# Nanobody mutations at the surface of an EthD family reductase

The target was an EthD family reductase from an Ignavibacteria bacterium, and the sequence used may be one domain of the protein. The binder was a 125-residue nanobody. Every structure and every statement about binding here comes from computation, not experiment.

Target sequence: MYKILIFLKKTDDESVLARFMQSAIPKLESLTGQKITLAEIEGASLSQEKFFKYCEAVFSKREDLDRLMQTPEGKEFNKDIAGFGSYISVFYADFGE

Starting nanobody: DVQLVESGGGLVNPGGSLRLSCAASGRTVSDLFTGWFRQAPGKEREFVVAISPDGDTYDAVSLEGRFTISRDNAKNTVYLQINSLRPEDTAVYYCASFGRYYPLNVLSESNVDYWGQGTLVTVSS

The two are predicted to dock like this:
Amino acid sequence: MYKILIFLKKTDDESVLARFMQSAIPKLESLTGQKITLAEIEGASLSQEKFFKYCEAVFSKREDLDRLMQTPEGKEFNKDIAGFGSYISVFYADFGE
Amino acid sequence: DVQLVESGGGLVNPGGSLRLSCAASGRTVSDLFTGWFRQAPGKEREFVVAISPDGDTYDAVSLEGRFTISRDNAKNTVYLQINSLRPEDTAVYYCASFGRYYPLNVLSESNVDYWGQGTLVTVSS
């Protein structure tokens, strides 16, 4: 199992969240066939948390993600998500198998 | 190792245009994922624009259309064209080379392997 973990940073620009929800999430849903739920981060063990929203996508293997990103739809998503570089952190988690 | 050297910064009037250069050495610029970041006084460094090895361009979601990246392989140089300059564009502009391939092209400073020293752009008010 392989996951991408997407954390949204707190920002003064409310339009960033709106663009992420209206463009990036629907493209990721269309690309993966998954429902992508945007969770509220209620808190952290430290009071200095920088993130306020979270979502993830799940794949059987890293290779499945790599294949999707090479499709025309994957390249279009990649262009969209690239513009959020100052506002999101993305982690790649390999659970093995 | 890659070395990046920015040039072309300076004082400009509002509404003006400026072209920044980033000369690369150590590797061919067409093999690099290269971009520009900026840091305004008192703010975090933010992504502006990038160009992939394949020539695809990527723009920050917040900066809509005023920043254009280009590449000259013969000069091993990447350019940033800044149009319709505003006082809020005052910042140190950094050339950057992104490291390893990730499935998603999230172009944040945490993905940068090599930084230039920066060039100051000041837009008069």

The site combined the target's helical residues, including Arg62, Met69, Phe77 and Asn78, with strand residues such as Val90 and Tyr92 and the loop around Gly85. The nanobody met it with CDR3, CDR2 and part of its framework. Numbering is sequential along each chain and follows no antibody scheme. Each round tested one nanobody mutation against the baseline, the best design up to that point.

## CDR3 and the pocket between helix and strand

Round 1 changed Leu104 to Asn. The leucine lay against target Ile4, Met69, Phe77 and Ile81, with a backbone hydrogen bond to Tyr92. Predicted binding was weaker, and the complex could not be modelled reliably. A polar amide probably suited these hydrophobic neighbours poorly.

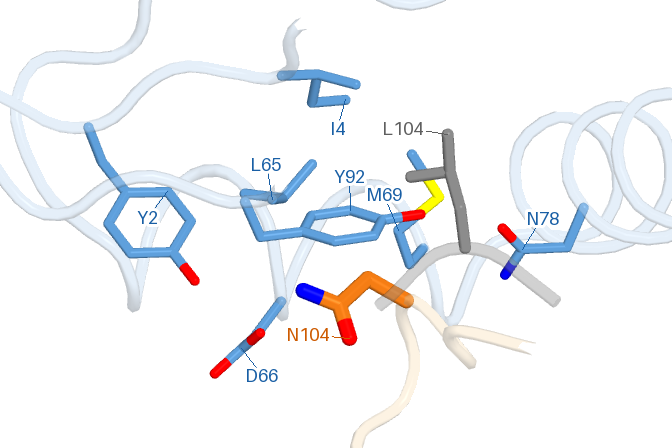
Leu104 to Asn near Ile4, Met69 and Tyr92, with the old side chain gray, the new one orange and target residues blue. Here and below, any dashes link polar atoms that lie close in one sampled model; only those that persist from model to model count as bonds in the text.

In round 2, the same pocket residue, Leu104, became Tyr. Predicted affinity fell, again without a dependable binding geometry. The bulky ring and its hydroxyl may both have been hard to bury.

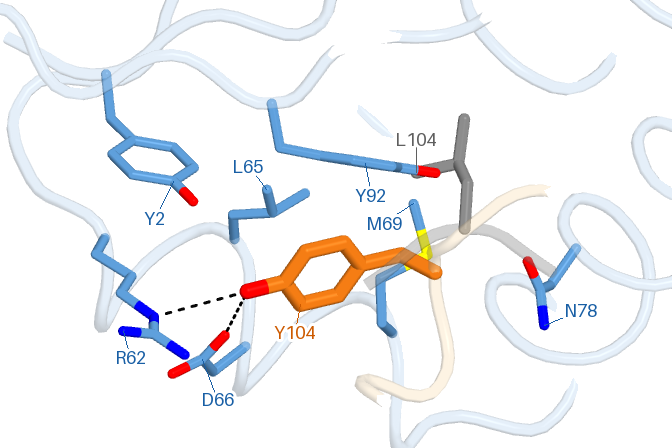
Leu104 to Tyr, with target Leu65, Met69 and Tyr92.

Round 3 tested Leu104 to His in that pocket. Predicted affinity decreased and the nanobody's placement was uncertain, suggesting that a smaller polar ring could not replace leucine either.

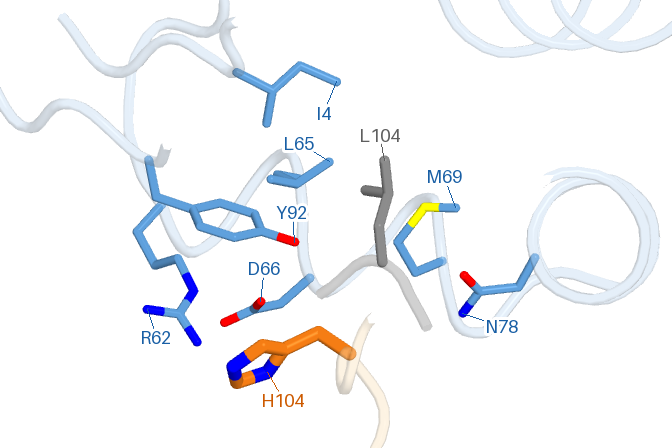
Leu104 to His, laid onto the earlier design's pose, with target Ile4, Met69 and Tyr92.

## The flanks of CDR3

Round 4 mutated Ser108, which rested against target Gly85, to Val. Predicted binding was weaker. No trustworthy pose emerged, so crowding of the target loop by the larger side chain was only a possible cause.

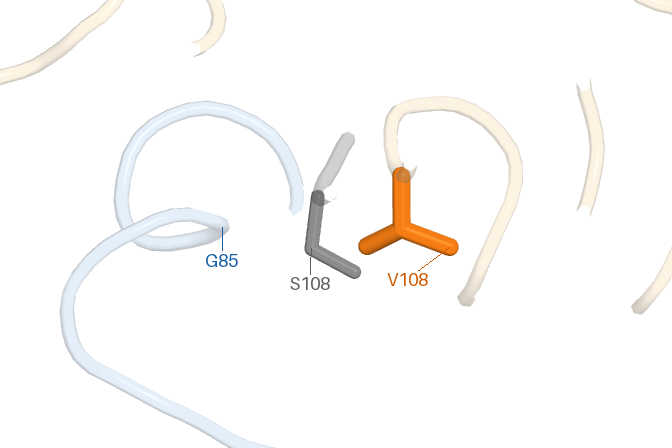
Ser108 to Val beside target Gly85.

Round 5 changed Phe98, which had no consistent contact with the target, to Pro. Predicted affinity rose sharply, and this became the baseline. The proline made no lasting contact either, but its ring restricts the backbone and may have favoured a CDR3 shape that fitted the site. Elsewhere, nanobody Phe47 reached target Gly85, Thr57 gained a backbone hydrogen bond to Lys79, and Leu104 traded contact with Ile4 for Tyr92.

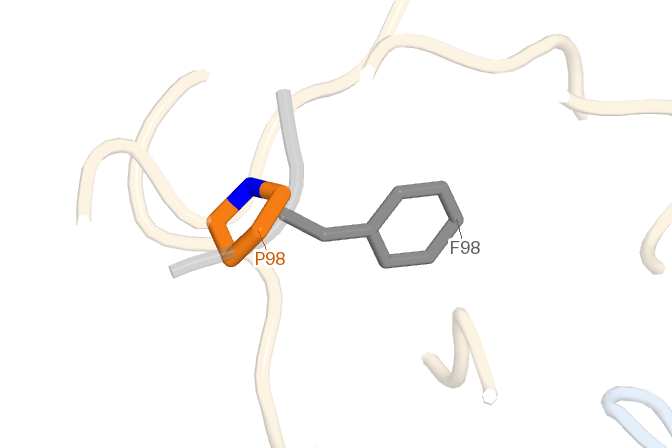
Phe98 to Pro, with the old binder laid onto the new pose and no target residue close enough to draw.

## The centre of CDR3

In round 6, Val106, which touched target Ile81, Ile88 and Val90, was mutated to Leu. Predicted binding was much weaker. Leucine kept those neighbours and added Ala82, but nanobody Leu104 lost its backbone hydrogen bond to Tyr92. The longer side chain may have nudged the loop out of position.

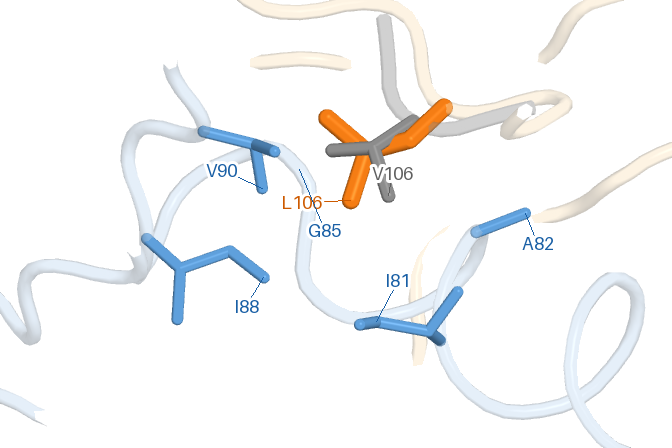
Val106 to Leu among target Ile81, Ala82, Ile88 and Val90.

Round 7 changed Leu104, now against target Met69, Phe77 and Tyr92, to Gln. Predicted affinity fell steeply, leaving no credible model of the complex. Every replacement tried here had brought a polar group, which suggested that the pocket needed a nonpolar occupant.

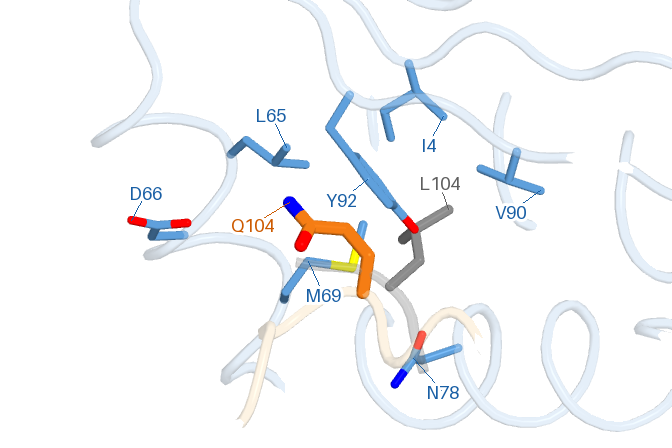
Leu104 to Gln, with target Ile4, Met69 and Tyr92.

Round 8 mutated Asn105 to Ile. The asparagine touched target Asn78 and formed a backbone hydrogen bond to it. Predicted affinity decreased. Isoleucine kept that bond, but neighbouring Pro103 lost its own backbone bond to Asn78 and its contact with Tyr92. Branching close to the backbone may have disturbed the loop.

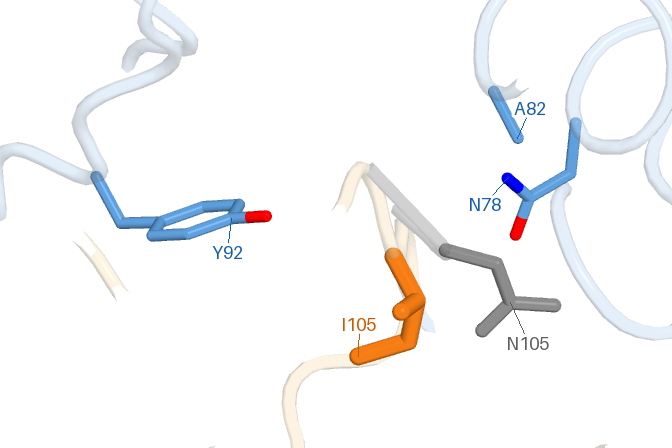
Asn105 to Ile near target Asn78, Ala82 and Tyr92.

Round 9 replaced Pro103 with Arg. The proline met target Leu65 and Tyr92 and had a backbone hydrogen bond to Asn78. Predicted binding was weaker. Arginine formed a salt bridge with Asp66, but it sat near the like charge of Arg62 and lacked the Asn78 bond. Repulsion and the loss of proline's rigidity may have outweighed the new pairing.

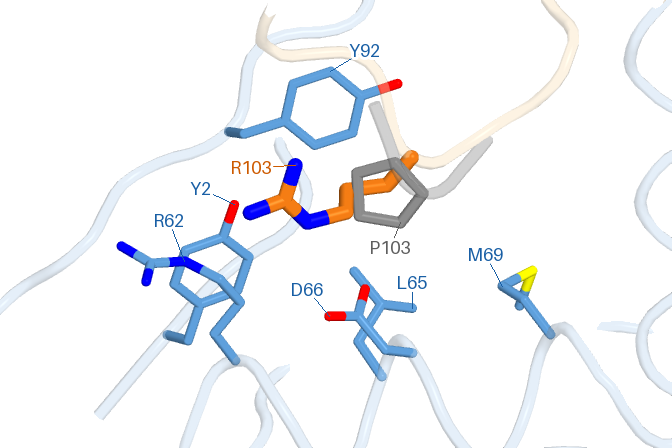
Pro103 to Arg, with target Arg62, Leu65, Asp66 and Tyr92.

In round 10, Asn105, still bonded to target Asn78, became Thr. Predicted affinity fell. Threonine added a hydrogen bond to Asn78, while nanobody Pro103 again lost its bond to that residue. Threonine branches as isoleucine does, so shape may have mattered more than polarity.

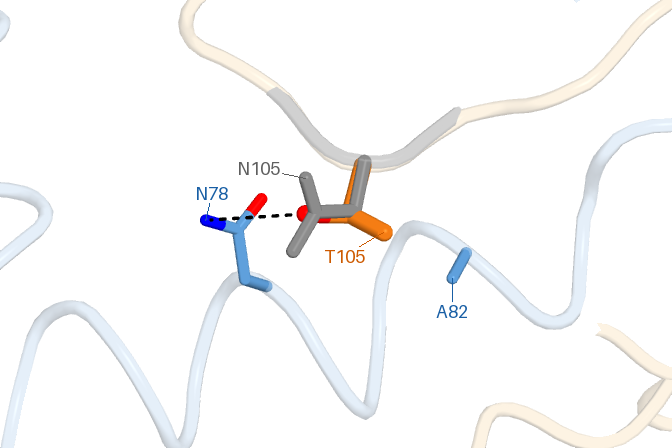
Asn105 to Thr beside target Asn78 and Ala82.

## CDR3 along the strand and helix

Round 11 mutated Ser110, which only grazed target Ser89, Val90 and Phe91, to Asp. Predicted affinity increased, and the mutation joined the baseline. Aspartate formed a salt bridge with Lys50 and a hydrogen bond to Ser89. These probably more than offset the loss of the backbone bonds from nanobody Pro103 to Asn78 and from Leu104 to Tyr92.

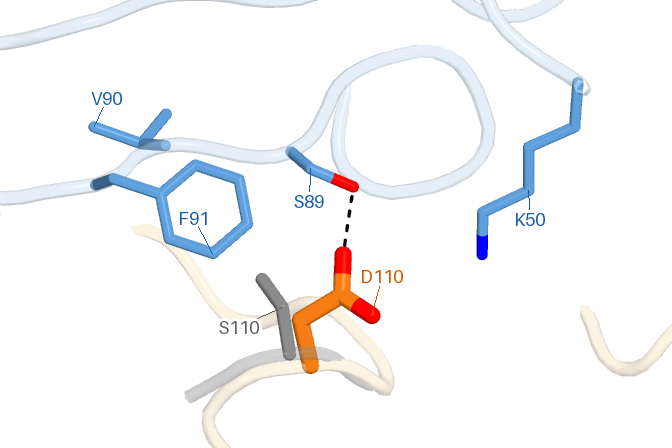
Ser110 to Asp, with target Lys50, Ser89, Val90 and Phe91.

Round 12 changed Pro103, then touching target Arg62, Leu65 and Tyr92, to Phe. Predicted binding was weaker. The new residue also reached Tyr2, Asp66 and Met69 and regained the Asn78 bond, but nanobody Tyr101 lost its hydrogen bond to Asp66 and Leu104 lost contact with Tyr92. As with arginine, a large side chain in place of the rigid proline may have unsettled its neighbours.

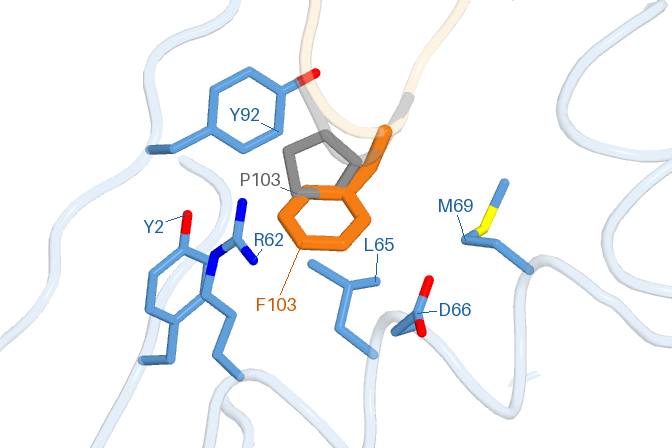
Pro103 to Phe among target Tyr2, Arg62, Leu65, Met69 and Tyr92.

## The CDR2 edge

Round 13 mutated Asp59, in marginal contact with target Gly83, to Gly. Predicted affinity decreased. The glycine was similarly peripheral, but nanobody Thr57 lost its backbone bond to Lys79 and Tyr58 lost contact with Asn78. Added flexibility may have loosened CDR2, despite gains by framework Val61 and Ser62.

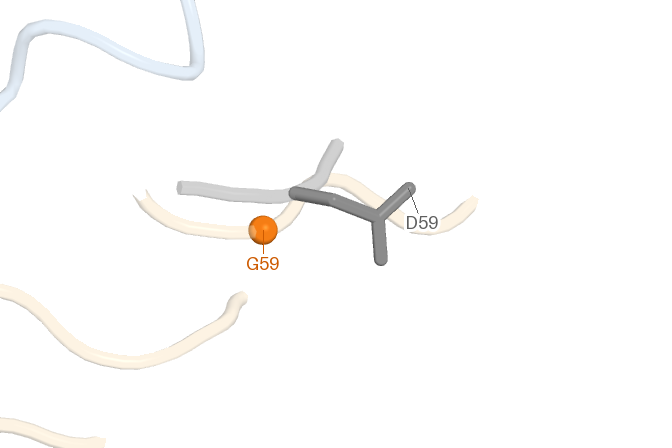
Asp59 to Gly, with no target residue near enough to draw.

## CDR3 against the helices and target loop

Round 14 changed Tyr101 to Met. The tyrosine lay against target Arg62 and Asp66 and was hydrogen bonded to the latter. Predicted binding was stronger, and this mutation was carried forward. Met101 made a backbone hydrogen bond to Arg62, and framework Val61 regained one to Arg19. A slimmer, flexible side chain may have let the nanobody settle better, although the contacts did not fully explain the gain.

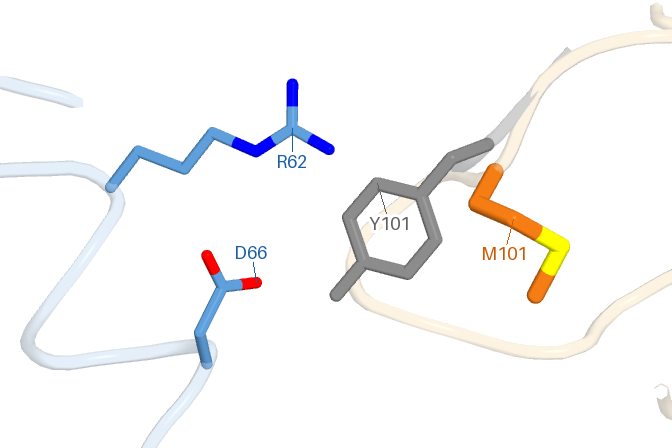
Tyr101 to Met beside target Arg62 and Asp66.

In round 15, Ser108, which now just brushed target Gly85, Ile88, Ser89 and Val90, became Asn. Predicted affinity fell. Asparagine hydrogen bonded to the backbone of Gly85 and Ile88, but nanobody Phe47 lost contact with Gly85 and Val106 with Ala82. As with valine earlier, there may have been too little room for anything larger than serine.

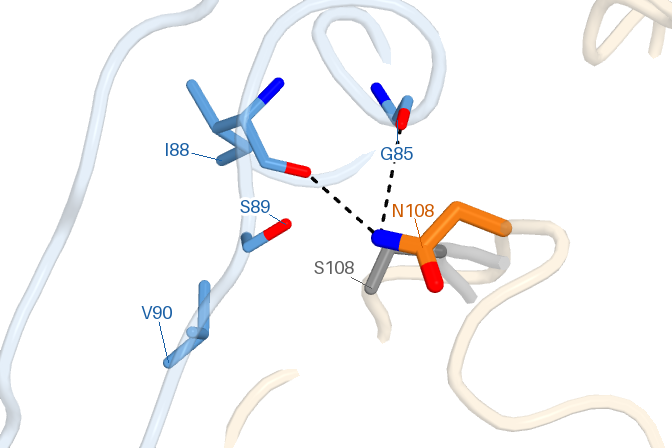
Ser108 to Asn, with target Gly85, Ile88, Ser89 and Val90.

Round 16 mutated Val106, then against target Ala82, to Pro. Predicted affinity decreased greatly. Proline held no stable contact, and although nanobody Leu107 reached Ile81 and Ala82, Val61 lost its hold on Arg19. Together with the leucine result, this suggested a position that required valine's particular shape.

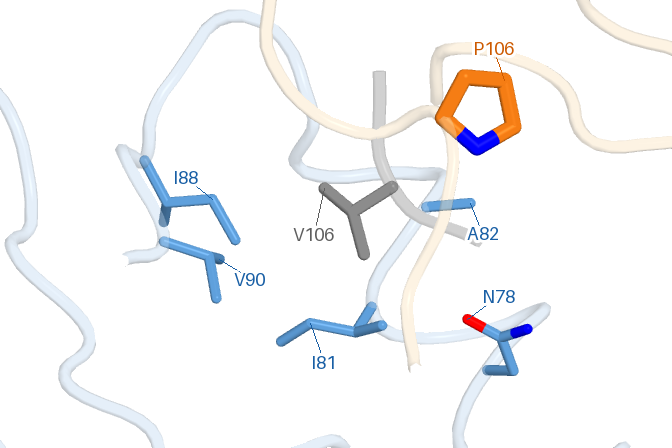
Val106 to Pro near target Ile81, Ala82, Ile88 and Val90.

## The resulting interface

The best design came from round 14 and carried Phe98 to Pro, Tyr101 to Met and Ser110 to Asp. Its predicted binding was far stronger than that of the starting nanobody, and its interface was modelled with confidence.

Final nanobody: DVQLVESGGGLVNPGGSLRLSCAASGRTVSDLFTGWFRQAPGKEREFVVAISPDGDTYDAVSLEGRFTISRDNAKNTVYLQINSLRPEDTAVYYCASPGRMYPLNVLSEDNVDYWGQGTLVTVSS

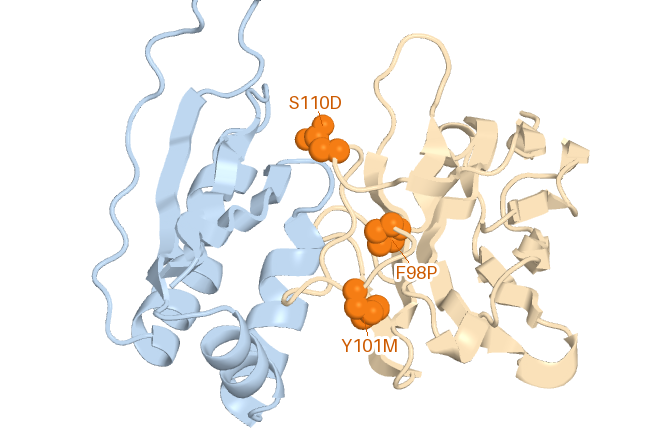
The final complex, with the target pale blue, the binder pale orange and the side chains that differ from the start as orange spheres.

The predictions favoured a hydrophobic CDR3 centre, with Leu104 against target Met69, Phe77 and Tyr92, a compact Pro103 against Leu65 and Tyr92, and Val106 beside Ala82. Around it, they favoured Asn105 at target Asn78, Met101 at Arg62, a small serine at 108, and an acidic residue at 110 to pair with Lys50 and Ser89. Nanobody Thr57, Tyr58, Phe47 and Val61, which were never varied, completed the interface along target Lys79 to Tyr87 and at Arg19. Loop shape also appeared to matter, since proline was preferred at 98 without touching the target.

The predictions disfavoured polar groups at 104, large residues at 103, branching near the backbone at 105, leucine or proline at 106, added bulk at 108 and glycine at 59. Extra contacts at a mutated residue often failed to raise predicted affinity when other parts of the nanobody lost theirs.